# Mutating a nanobody against a PadR-family regulator

The nanobody studied here covers a largely helical surface of a PadR N-terminal domain-containing transcription regulator. This surface combines hydrophobic side chains near the N-terminus with a later helical stretch in which acidic and nonpolar residues are interspersed. All structures and binding outcomes below are computed predictions, not measurements.

Target sequence: MNVQFKKGVLELVVLEEIKKTDQYGYELSQNIGKHLSIADGTLYPMLRRLVKEGVLETYSGKESSGPARKYYKITDSGKIHLEALKVEWRELVSAVERLISEKEG

Starting nanobody: QVQLVESGGGLVQPGGSLRLSCVASGFTFSRHSINWFRQAPGKEREFVAGVLVGGRDTYYADSVKGRFTVSRDDAKNTVYLQMNSLKPEDTGVYYCKRYSTFFAPDLWGQGTQVTVSS

Computed backbone of the complex, before any changes:
Amino acid sequence: MNVQFKKGVLELVVLEEIKKTDQYGYELSQNIGKHLSIADGTLYPMLRRLVKEGVLETYSGKESSGPARKYYKITDSGKIHLEALKVEWRELVSAVERLISEKEG
Amino acid sequence: QVQLVESGGGLVQPGGSLRLSCVASGFTFSRHSINWFRQAPGKEREFVAGVLVGGRDTYYADSVKGRFTVSRDDAKNTVYLQMNSLKPEDTGVYYCKRYSTFFAPDLWGQGTQVTVSS
Repeated sequence: MNVQFKKGVLELVVLEEIKKTDQYGYELSQNIGKHLSIADGTLYPMLRRLVKEGVLETYSGKESSGPARKYYKITDSGKIHLEALKVEWRELVSAVERLISEKEG
Repeated sequence: QVQLVESGGGLVQPGGSLRLSCVASGFTFSRHSINWFRQAPGKEREFVAGVLVGGRDTYYADSVKGRFTVSRDDAKNTVYLQMNSLKPEDTGVYYCKRYSTFFAPDLWGQGTQVTVSS
């Protein structure tokens, strides 16, 4: 498996979910888990790295009950990174689907 | 070799203009989005402007919107940053960055100094 490709796919999925709504780590793991298998040992180091790189930021959120939680929010830099990944993903998928749909001549 | 090289920085008075260039080599430039960042002394790097593949989609930090224009020329493997109405707050080292993609890791240039002062 290509490590760089997997990194890009996971970042796209993580950033897209957070863009839809700010989330804390467990919530994010559950929501992504509905579609893709991602281990906590992969997710949390990625979240830490994305915060360090300025792609994500964090804040403490108050909930109706229970302790304060660390929420992840996408930054302006992160939105640009996400859009670039989505454009590249769509181009890749379109090219592959076009080839798969071609009739043998 | 894979690299990004910035140029066009310098000393300019407030209200002045500069045009930065970022020349790419060693990879298929037209398949990548290129962004500009800057770093003021003692501060973290911050996003300035970005241009997506194809050049149609551009993005700007609020602090530079309306004053800066990013563009790309894929035939020359170059991204430009036109900086107008420069302010002392725009002082810093300007970097271009190719974000990691599905097939390539992050790549930073070495930077070009922009100084805006009287």

Both chains are numbered sequentially, without an antibody numbering scheme. At the start, the nanobody's CDR3 residue F102 lies against target F5, G8, V9, L85, E88 and W89, while its neighbour F103 meets target F5 and L92. Nanobody F47 and Y59 rest on target I80, and nanobody R31 forms a salt bridge with target E91.

Each mutant is built on, and compared with, the best design so far, called the working design. Mutated positions always belong to the nanobody, and the residues they contact belong to the target.

## D57→S and P105→D

D57 in CDR2 has no steady target contact, and P105 in CDR3 only grazes Q4. The mutant is less likely to bind, by the model, and is set aside. It has no reliable pose to inspect. Proline restricts the backbone, so its loss may loosen CDR3, although the two mutations cannot be separated.

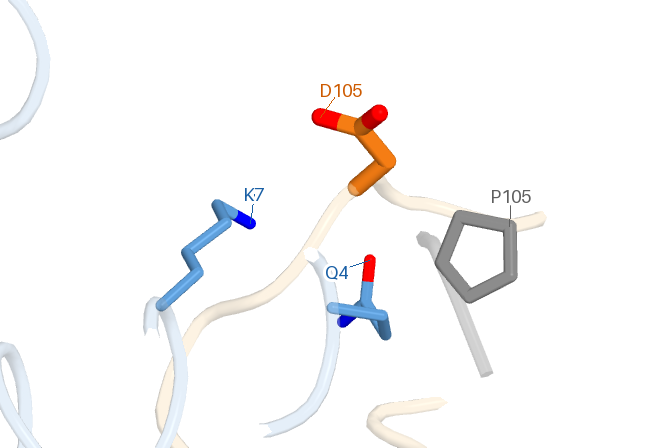
P105→D near target Q4 and K7, overlaid on the earlier pose, with the old side chain gray, the new one orange and target residues blue. In every panel, a dashed line is a polar contact in that particular model; some don't hold up in repeat predictions, and the text doesn't count them.

## L52→S and S100→R

L52 in CDR2 lies against E83, while S100 in CDR3 brushes Q4, K7, E11, H81 and L85. Predicted affinity rises, and this mutant becomes the working design.

R100 forms salt bridges with both E11 and E53, and S52 only skims I80. Arginine's long, positively charged side chain plausibly gains enough from the two carboxylates to offset the nearby target R49 and a lost backbone hydrogen bond from nanobody A104 to Q4. The smaller residue at 52 may also contribute.

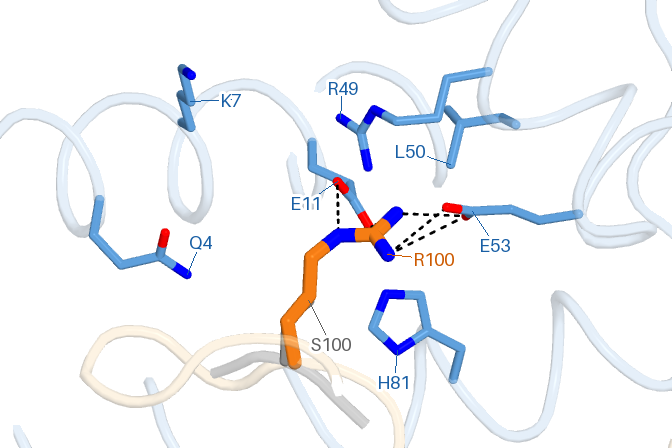
S100→R among target E11, R49 and E53.

## R100→W and P105→L

R100 bridges E11 and E53, and P105 lightly touches Q4. Predicted affinity falls steeply, so neither mutation is kept. The model cannot place this mutant with confidence. Tryptophan is bulky and has no charge to offer the glutamates, and removing the proline may compound the loss.

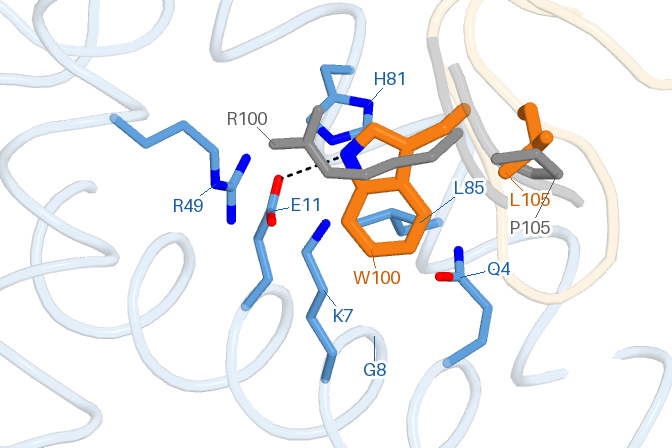
R100→W and P105→L with target Q4, E11 and R49.

## Y99→F and T101→S

In CDR3, Y99 lies on V55 and H81 and hydrogen-bonds to S77, while T101 rests against E88. The pair is predicted to stabilize the complex, and both mutations are carried forward.

F99 keeps the contacts with V55 and H81 without the hydrogen bond, and S101 only brushes L85 and E88. Contacts alone do not explain the gain. One possibility is that a plain ring suits this site because burying a hydroxyl costs more than its hydrogen bond repays.

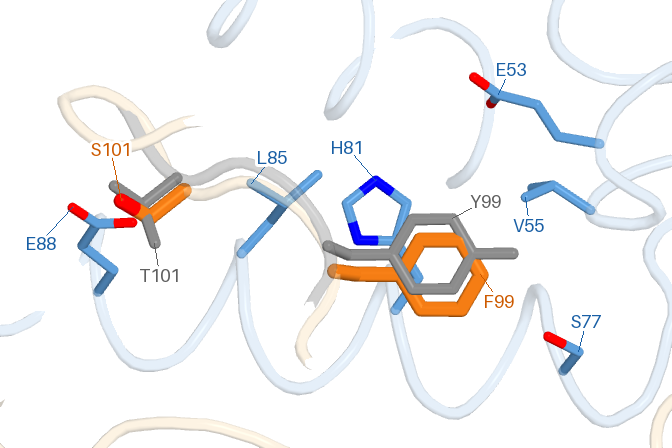
Y99→F and T101→S beside target V55, S77, H81 and E88.

## F99→Y and R100→S

These mutations restore two starting residues, replacing F99 on V55 and H81 and R100 between E11 and E53. Predicted affinity falls, and the working design stands.

Y99 keeps the ring contacts and nanobody N35 gains a hydrogen bond to S77, but S100 makes only glancing contacts. The lost salt bridges are the likeliest cause, though the returning hydroxyl at 99 may share the blame.

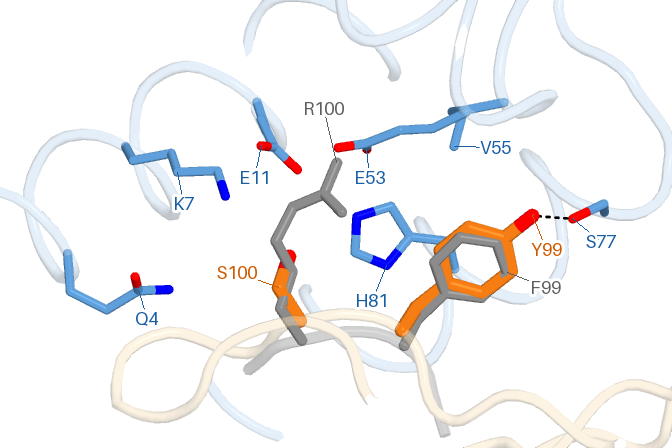
F99→Y and R100→S near target E11, E53, V55 and H81.

## Y59→W and F102→Y

Y59 in CDR2 covers D76, K79 and I80. F102 sits among F5, G8, V9, L85, E88, W89 and L92, with a backbone hydrogen bond to E88. This mutant is less likely to bind, by the model, and is dropped.

W59 loses K79. Y102 keeps most of the pocket and hydrogen-bonds to the backbones of F5 and L85, but gives up L92 and the bond to E88. A hydroxyl may fit poorly in this mostly hydrophobic pocket, or the larger ring at 59 may be at fault.

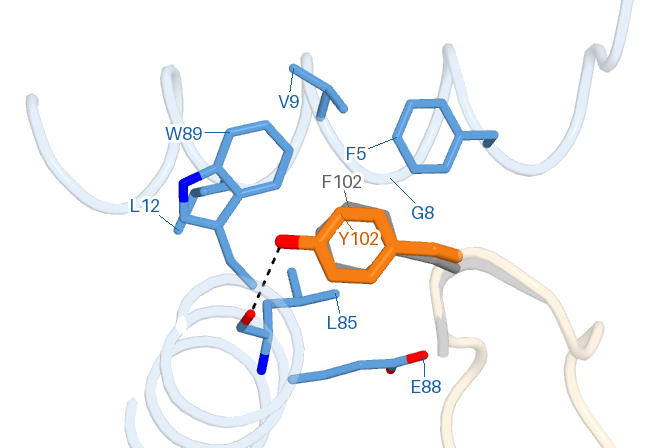
F102→Y amid target F5, V9, L85 and W89.

## S33→R and Y59→W

S33 in CDR1 just reaches I80 and A84, and Y59 lies across D76, K79 and I80. The mutations are predicted to destabilize the complex severely and are discarded. No dependable pose emerges. Because W59 allowed one in the preceding mutant, suspicion falls on R33, which brings length and charge to a close, nonpolar spot.

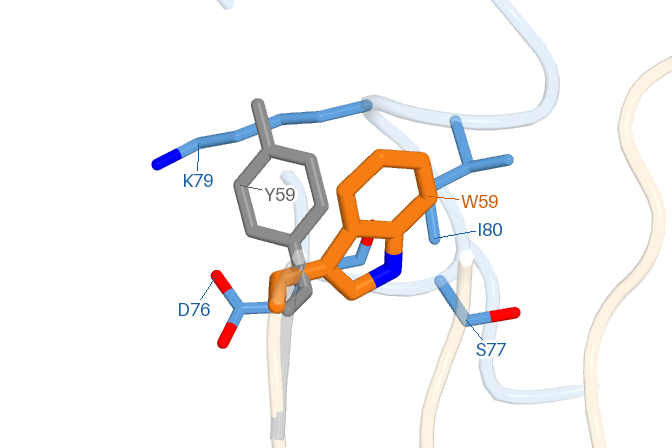
Y59→W overlaid on the earlier pose, beside target D76, K79 and I80.

## S33→Y and F102→Q

S33 skims I80 and A84, while F102 fills the pocket around F5, V9, L85 and W89. Predicted affinity drops sharply, and the working design is retained. Again the pose is uncertain. Tyrosine may crowd the helix, and polar glutamine is a poor substitute for a buried aromatic ring, so either could be responsible.

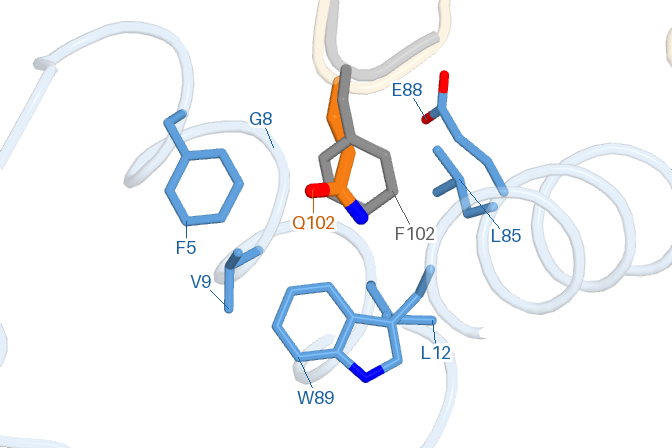
F102→Q with target F5, V9, L85 and W89.

## R31→Y and F99→H

R31 in CDR1 pairs with E91, and F99 lies on V55 and H81. By the model, binding becomes less likely, and the mutant is not kept. Y31 finds no steady partner, and H99 holds H81 but loses V55. Both the missing salt bridge and the reduced hydrophobic contact probably count against it.

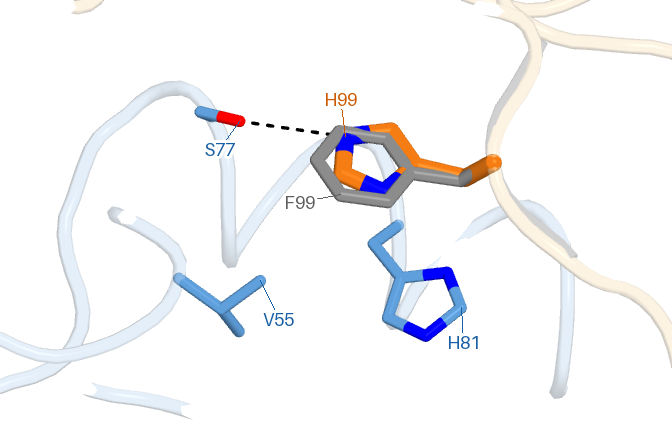
F99→H near target V55, S77 and H81.

## S33→G and T58→I

S33 lightly touches I80 and A84, whereas T58 in CDR2 has no lasting contact with the target. Predicted affinity rises markedly, making this the new working design.

G33 still only grazes I80 and A84, and I58 has no steady partner, but nanobody F99 now also rests on S77. So small a change in contacts hardly explains so large a gain. Glycine may let the helix settle closer, or isoleucine may support the CDR2 conformation.

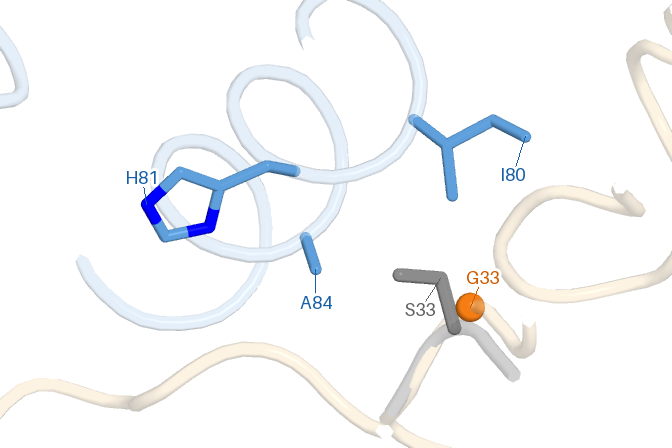
S33→G facing target I80, H81 and A84.

## G33→L and R100→K

G33 faces I80 and A84, and R100 pairs with E11 and E53. The model rates this mutant far less likely to bind, and it is rejected. It cannot be positioned reliably. Lysine preserves the charge, which points toward crowding by leucine, but it may also span two carboxylates less well than arginine's broad guanidinium group.

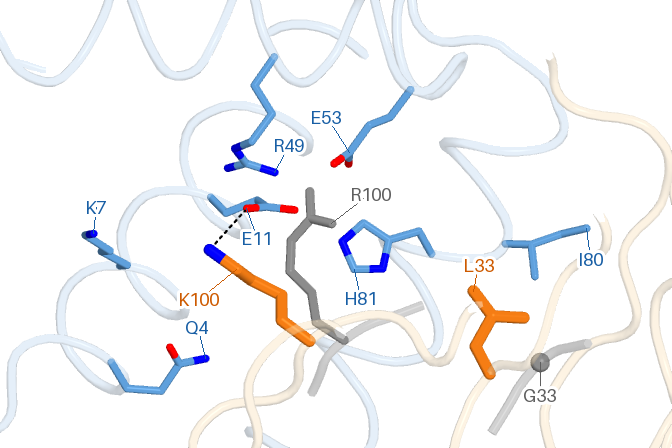
G33→L and R100→K with target E11, E53, I80 and H81.

## F99→Q and F103→Y

F99 contacts V55, S77 and H81, and F103 lies against F5. Together the mutations are predicted to destabilize the complex greatly, and neither is retained.

Q99 keeps only H81, while Y103 holds F5 and adds E88. Nanobody R31, N35 and V53 lose their packing against E91, I80 and A84, respectively. A new backbone hydrogen bond between nanobody F102 and F5 does not appear to compensate. The ring at 99 may help seat the wider interface.

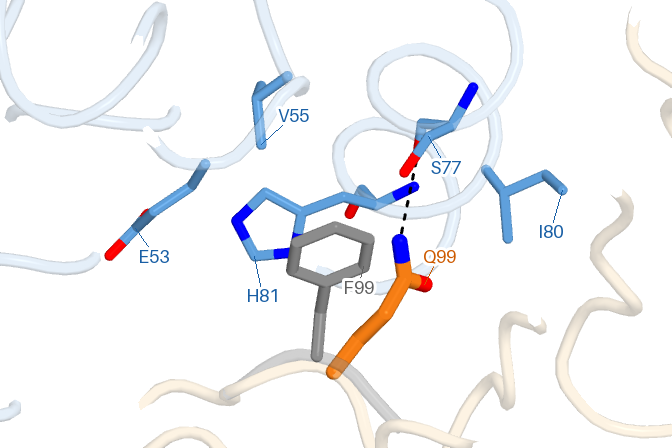
F99→Q among target V55, S77 and H81.

## F99→H and D106→Y

F99 rests on V55, S77 and H81, while D106 in CDR3 sits near the like-charged E53. Predicted affinity falls a long way, leaving the working design unchanged.

H99 hydrogen-bonds to the side chain and backbone of S77 and keeps H81, but loses V55. Y106 lies against E53, removing the apparent repulsion. These polar improvements seem not to replace phenylalanine's hydrophobic contact, and the bulk at 106 may carry its own cost.

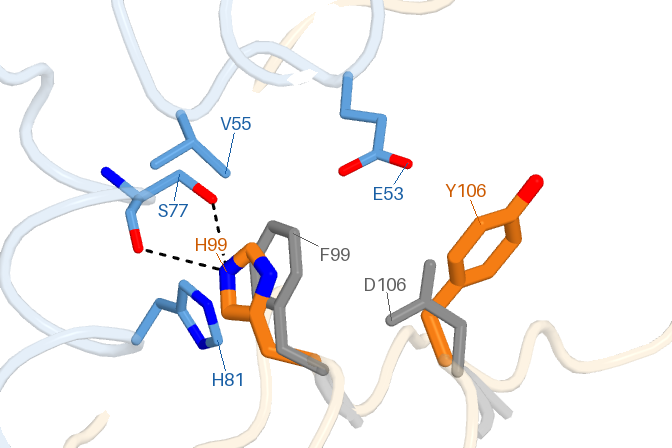
F99→H and D106→Y beside target E53, V55, S77 and H81.

## N35→G and S52→N

N35 in CDR1 lies against I80, which S52 only brushes. The mutant is much less likely to bind, by the model, and is set aside.

G35 has no steady contact, and N52 reaches E83. Nanobody F47 and F99 now meet I80 and nanobody V53 meets V87, while F99 leaves V55 and R31 no longer packs against E91. This suggests that the nanobody shifts along the helix, pushed by the larger residue at 52 or drawn into the gap at 35.

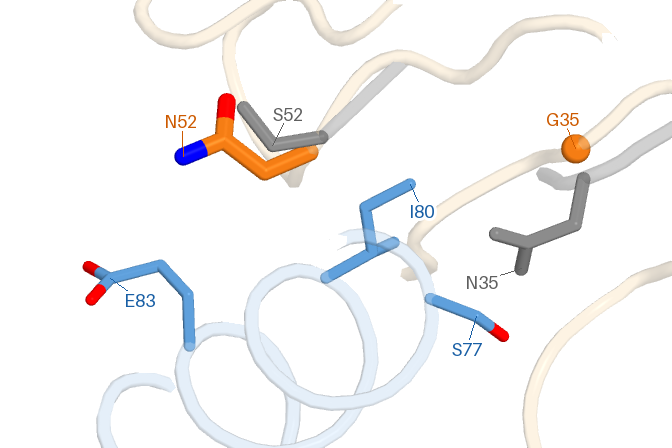
N35→G and S52→N near target S77, I80 and E83.

## F99→H and S101→L

F99 lies on V55, S77 and H81, and S101 grazes Q4, L85 and E88. The pair is predicted to destabilize the complex and is not adopted.

L101 rests on A84, L85 and E88, and H99 hydrogen-bonds to S77 and keeps H81. Nanobody N35 and R100 also gain hydrogen bonds, to S77 and H81. However, H99 again misses V55, and the packing of R31 on E91 and N35 on I80 disappears. The new contacts apparently displace more useful ones.

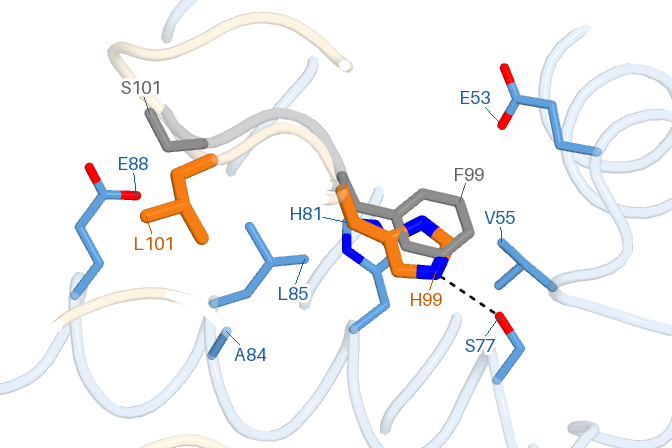
F99→H and S101→L with target V55, S77, H81, L85 and E88.

## R100→H and S101→H

R100 bridges E11 and E53, while S101 lightly contacts Q4, L85 and E88. Predicted affinity declines, so the working design stays.

H100 lies against K7, E11 and H81 and hydrogen-bonds to E11. H101 bonds to E88 and, through the backbone, to Q4. Histidine is shorter than arginine and mostly neutral, so these bonds probably cannot make up for the salt bridges.

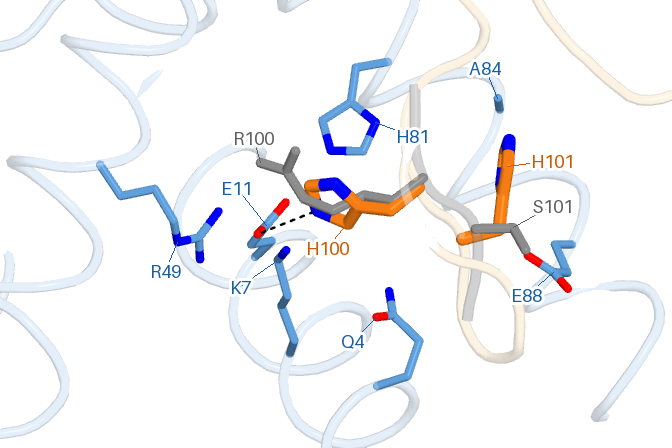
R100→H and S101→H near target Q4, K7, E11 and E88.

## G33→M and S52→I

Both G33 and S52 skim I80, and G33 also approaches A84. The model predicts a strongly destabilized complex, and the mutant is discarded.

M33 presses on I80 and H81, and I52 on I80. Meanwhile, nanobody R31, F47 and V53 lose their packing against E91, D76 and A84. The added bulk probably props the nanobody away from the helix, even though it matches the hydrophobic character of I80.

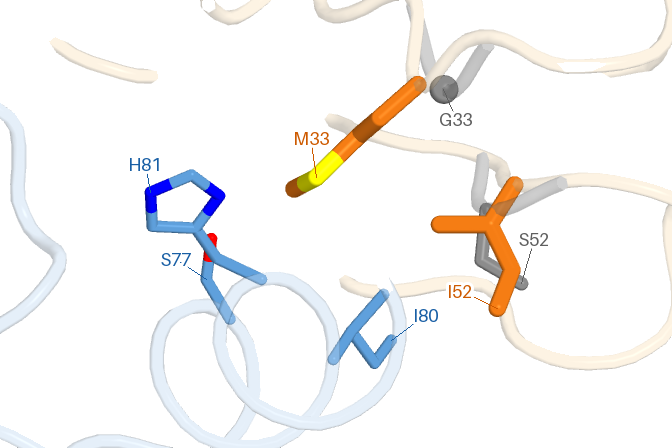
G33→M and S52→I by target S77, I80 and H81, with the old binder overlaid on the new pose.

## S52→L and F99→Y

S52, which grazes I80, and F99, which contacts V55, S77 and H81, both revert to their starting residues. Predicted affinity falls substantially, and neither reversion is kept.

L52 meets I80 and E83, while Y99 trades V55 and S77 for I80 and keeps H81. Nanobody F47 gains I80, but R31 and V53 lose their packing against E91 and A84. The larger side chains seem to shift the fit, in agreement with the earlier gains when these positions were trimmed.

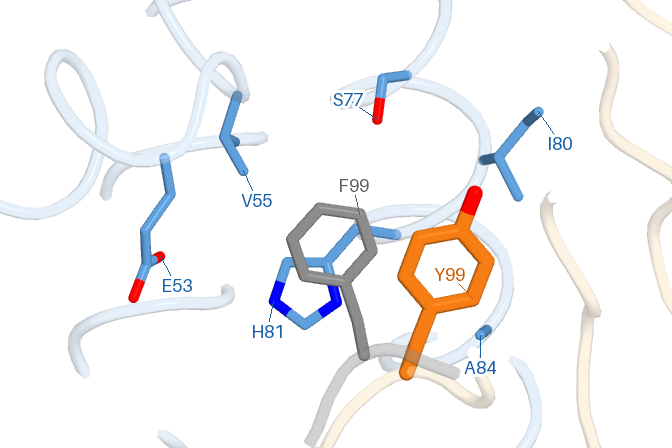
F99→Y among target V55, S77, I80 and H81.

## G50→S and A104→V

G50 in CDR2 just touches I80, and A104 in CDR3 has no steady partner. Binding becomes far less likely, by the model, and the working design is retained.

S50 still only brushes I80, and V104 makes a backbone hydrogen bond to Q4. Nanobody F37 and K97 now engage E53, the latter through a salt bridge, and D57 meets I80. In exchange, R31, N35 and F47 lose their packing against E91, I80 and D76. Either small enlargement may be enough to tilt the nanobody.

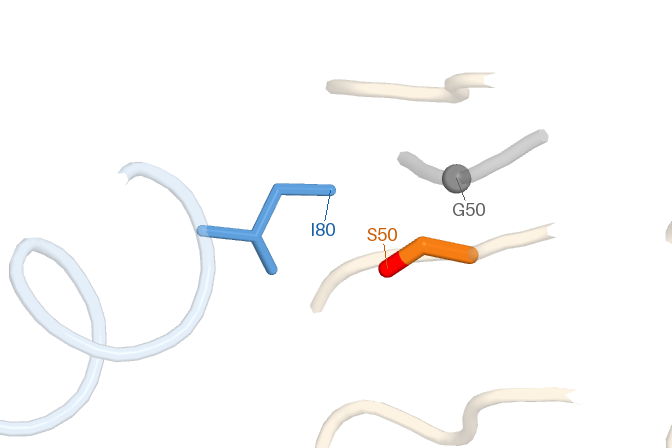
G50→S next to target I80.

## The resulting design

The best design is the one obtained with S33→G and T58→I, which also carries L52→S, Y99→F, S100→R and T101→S. Its predicted affinity is far above that of the start, and its interface is modelled with confidence.

Final nanobody: QVQLVESGGGLVQPGGSLRLSCVASGFTFSRHGINWFRQAPGKEREFVAGVSVGGRDIYYADSVKGRFTVSRDDAKNTVYLQMNSLKPEDTGVYYCKRFRSFFAPDLWGQGTQVTVSS

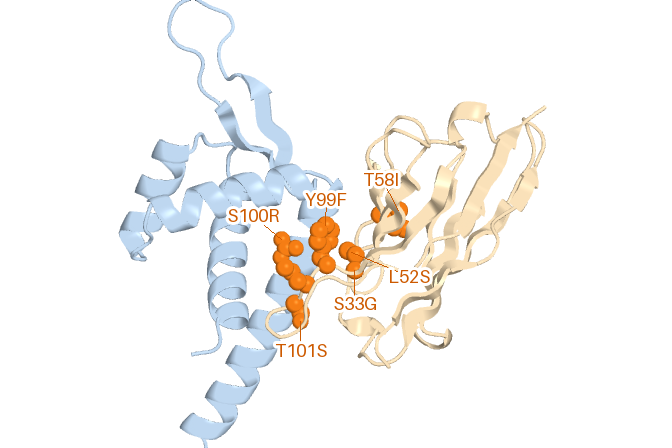
The whole final complex, with the target pale blue, the nanobody pale orange and side chains that differ from the start shown as orange spheres.

## What this target asks of a binder

The predictions favor an interface anchored by CDR3. Phenylalanine at 102 fills the pocket formed by target F5, G8, V9, L85, E88 and W89, with nanobody F103 alongside on F5. Phenylalanine at 99 covers target V55, S77 and H81, and arginine at 100 pairs with target E11 and E53. At the edges, nanobody R31 and R56 form salt bridges with target E91 and E83.

Around target I80 and A84, the predictions favor leaving room: glycine at nanobody positions 33 and 50 and serine at 52, with N35, F47, V53 and Y59 resting along the helix. The favored design also has I58, S101 and P105, although contacts say little about their roles.

Because mutations come in pairs, these preferences are inferred from recurring patterns. The predictions argue against bulk at 33 and 52, polar replacements at 99 and 102, and giving up arginine at 100. Extra hydrogen bonds or local packing offer little predicted benefit when they disturb the fit of the rest of the interface.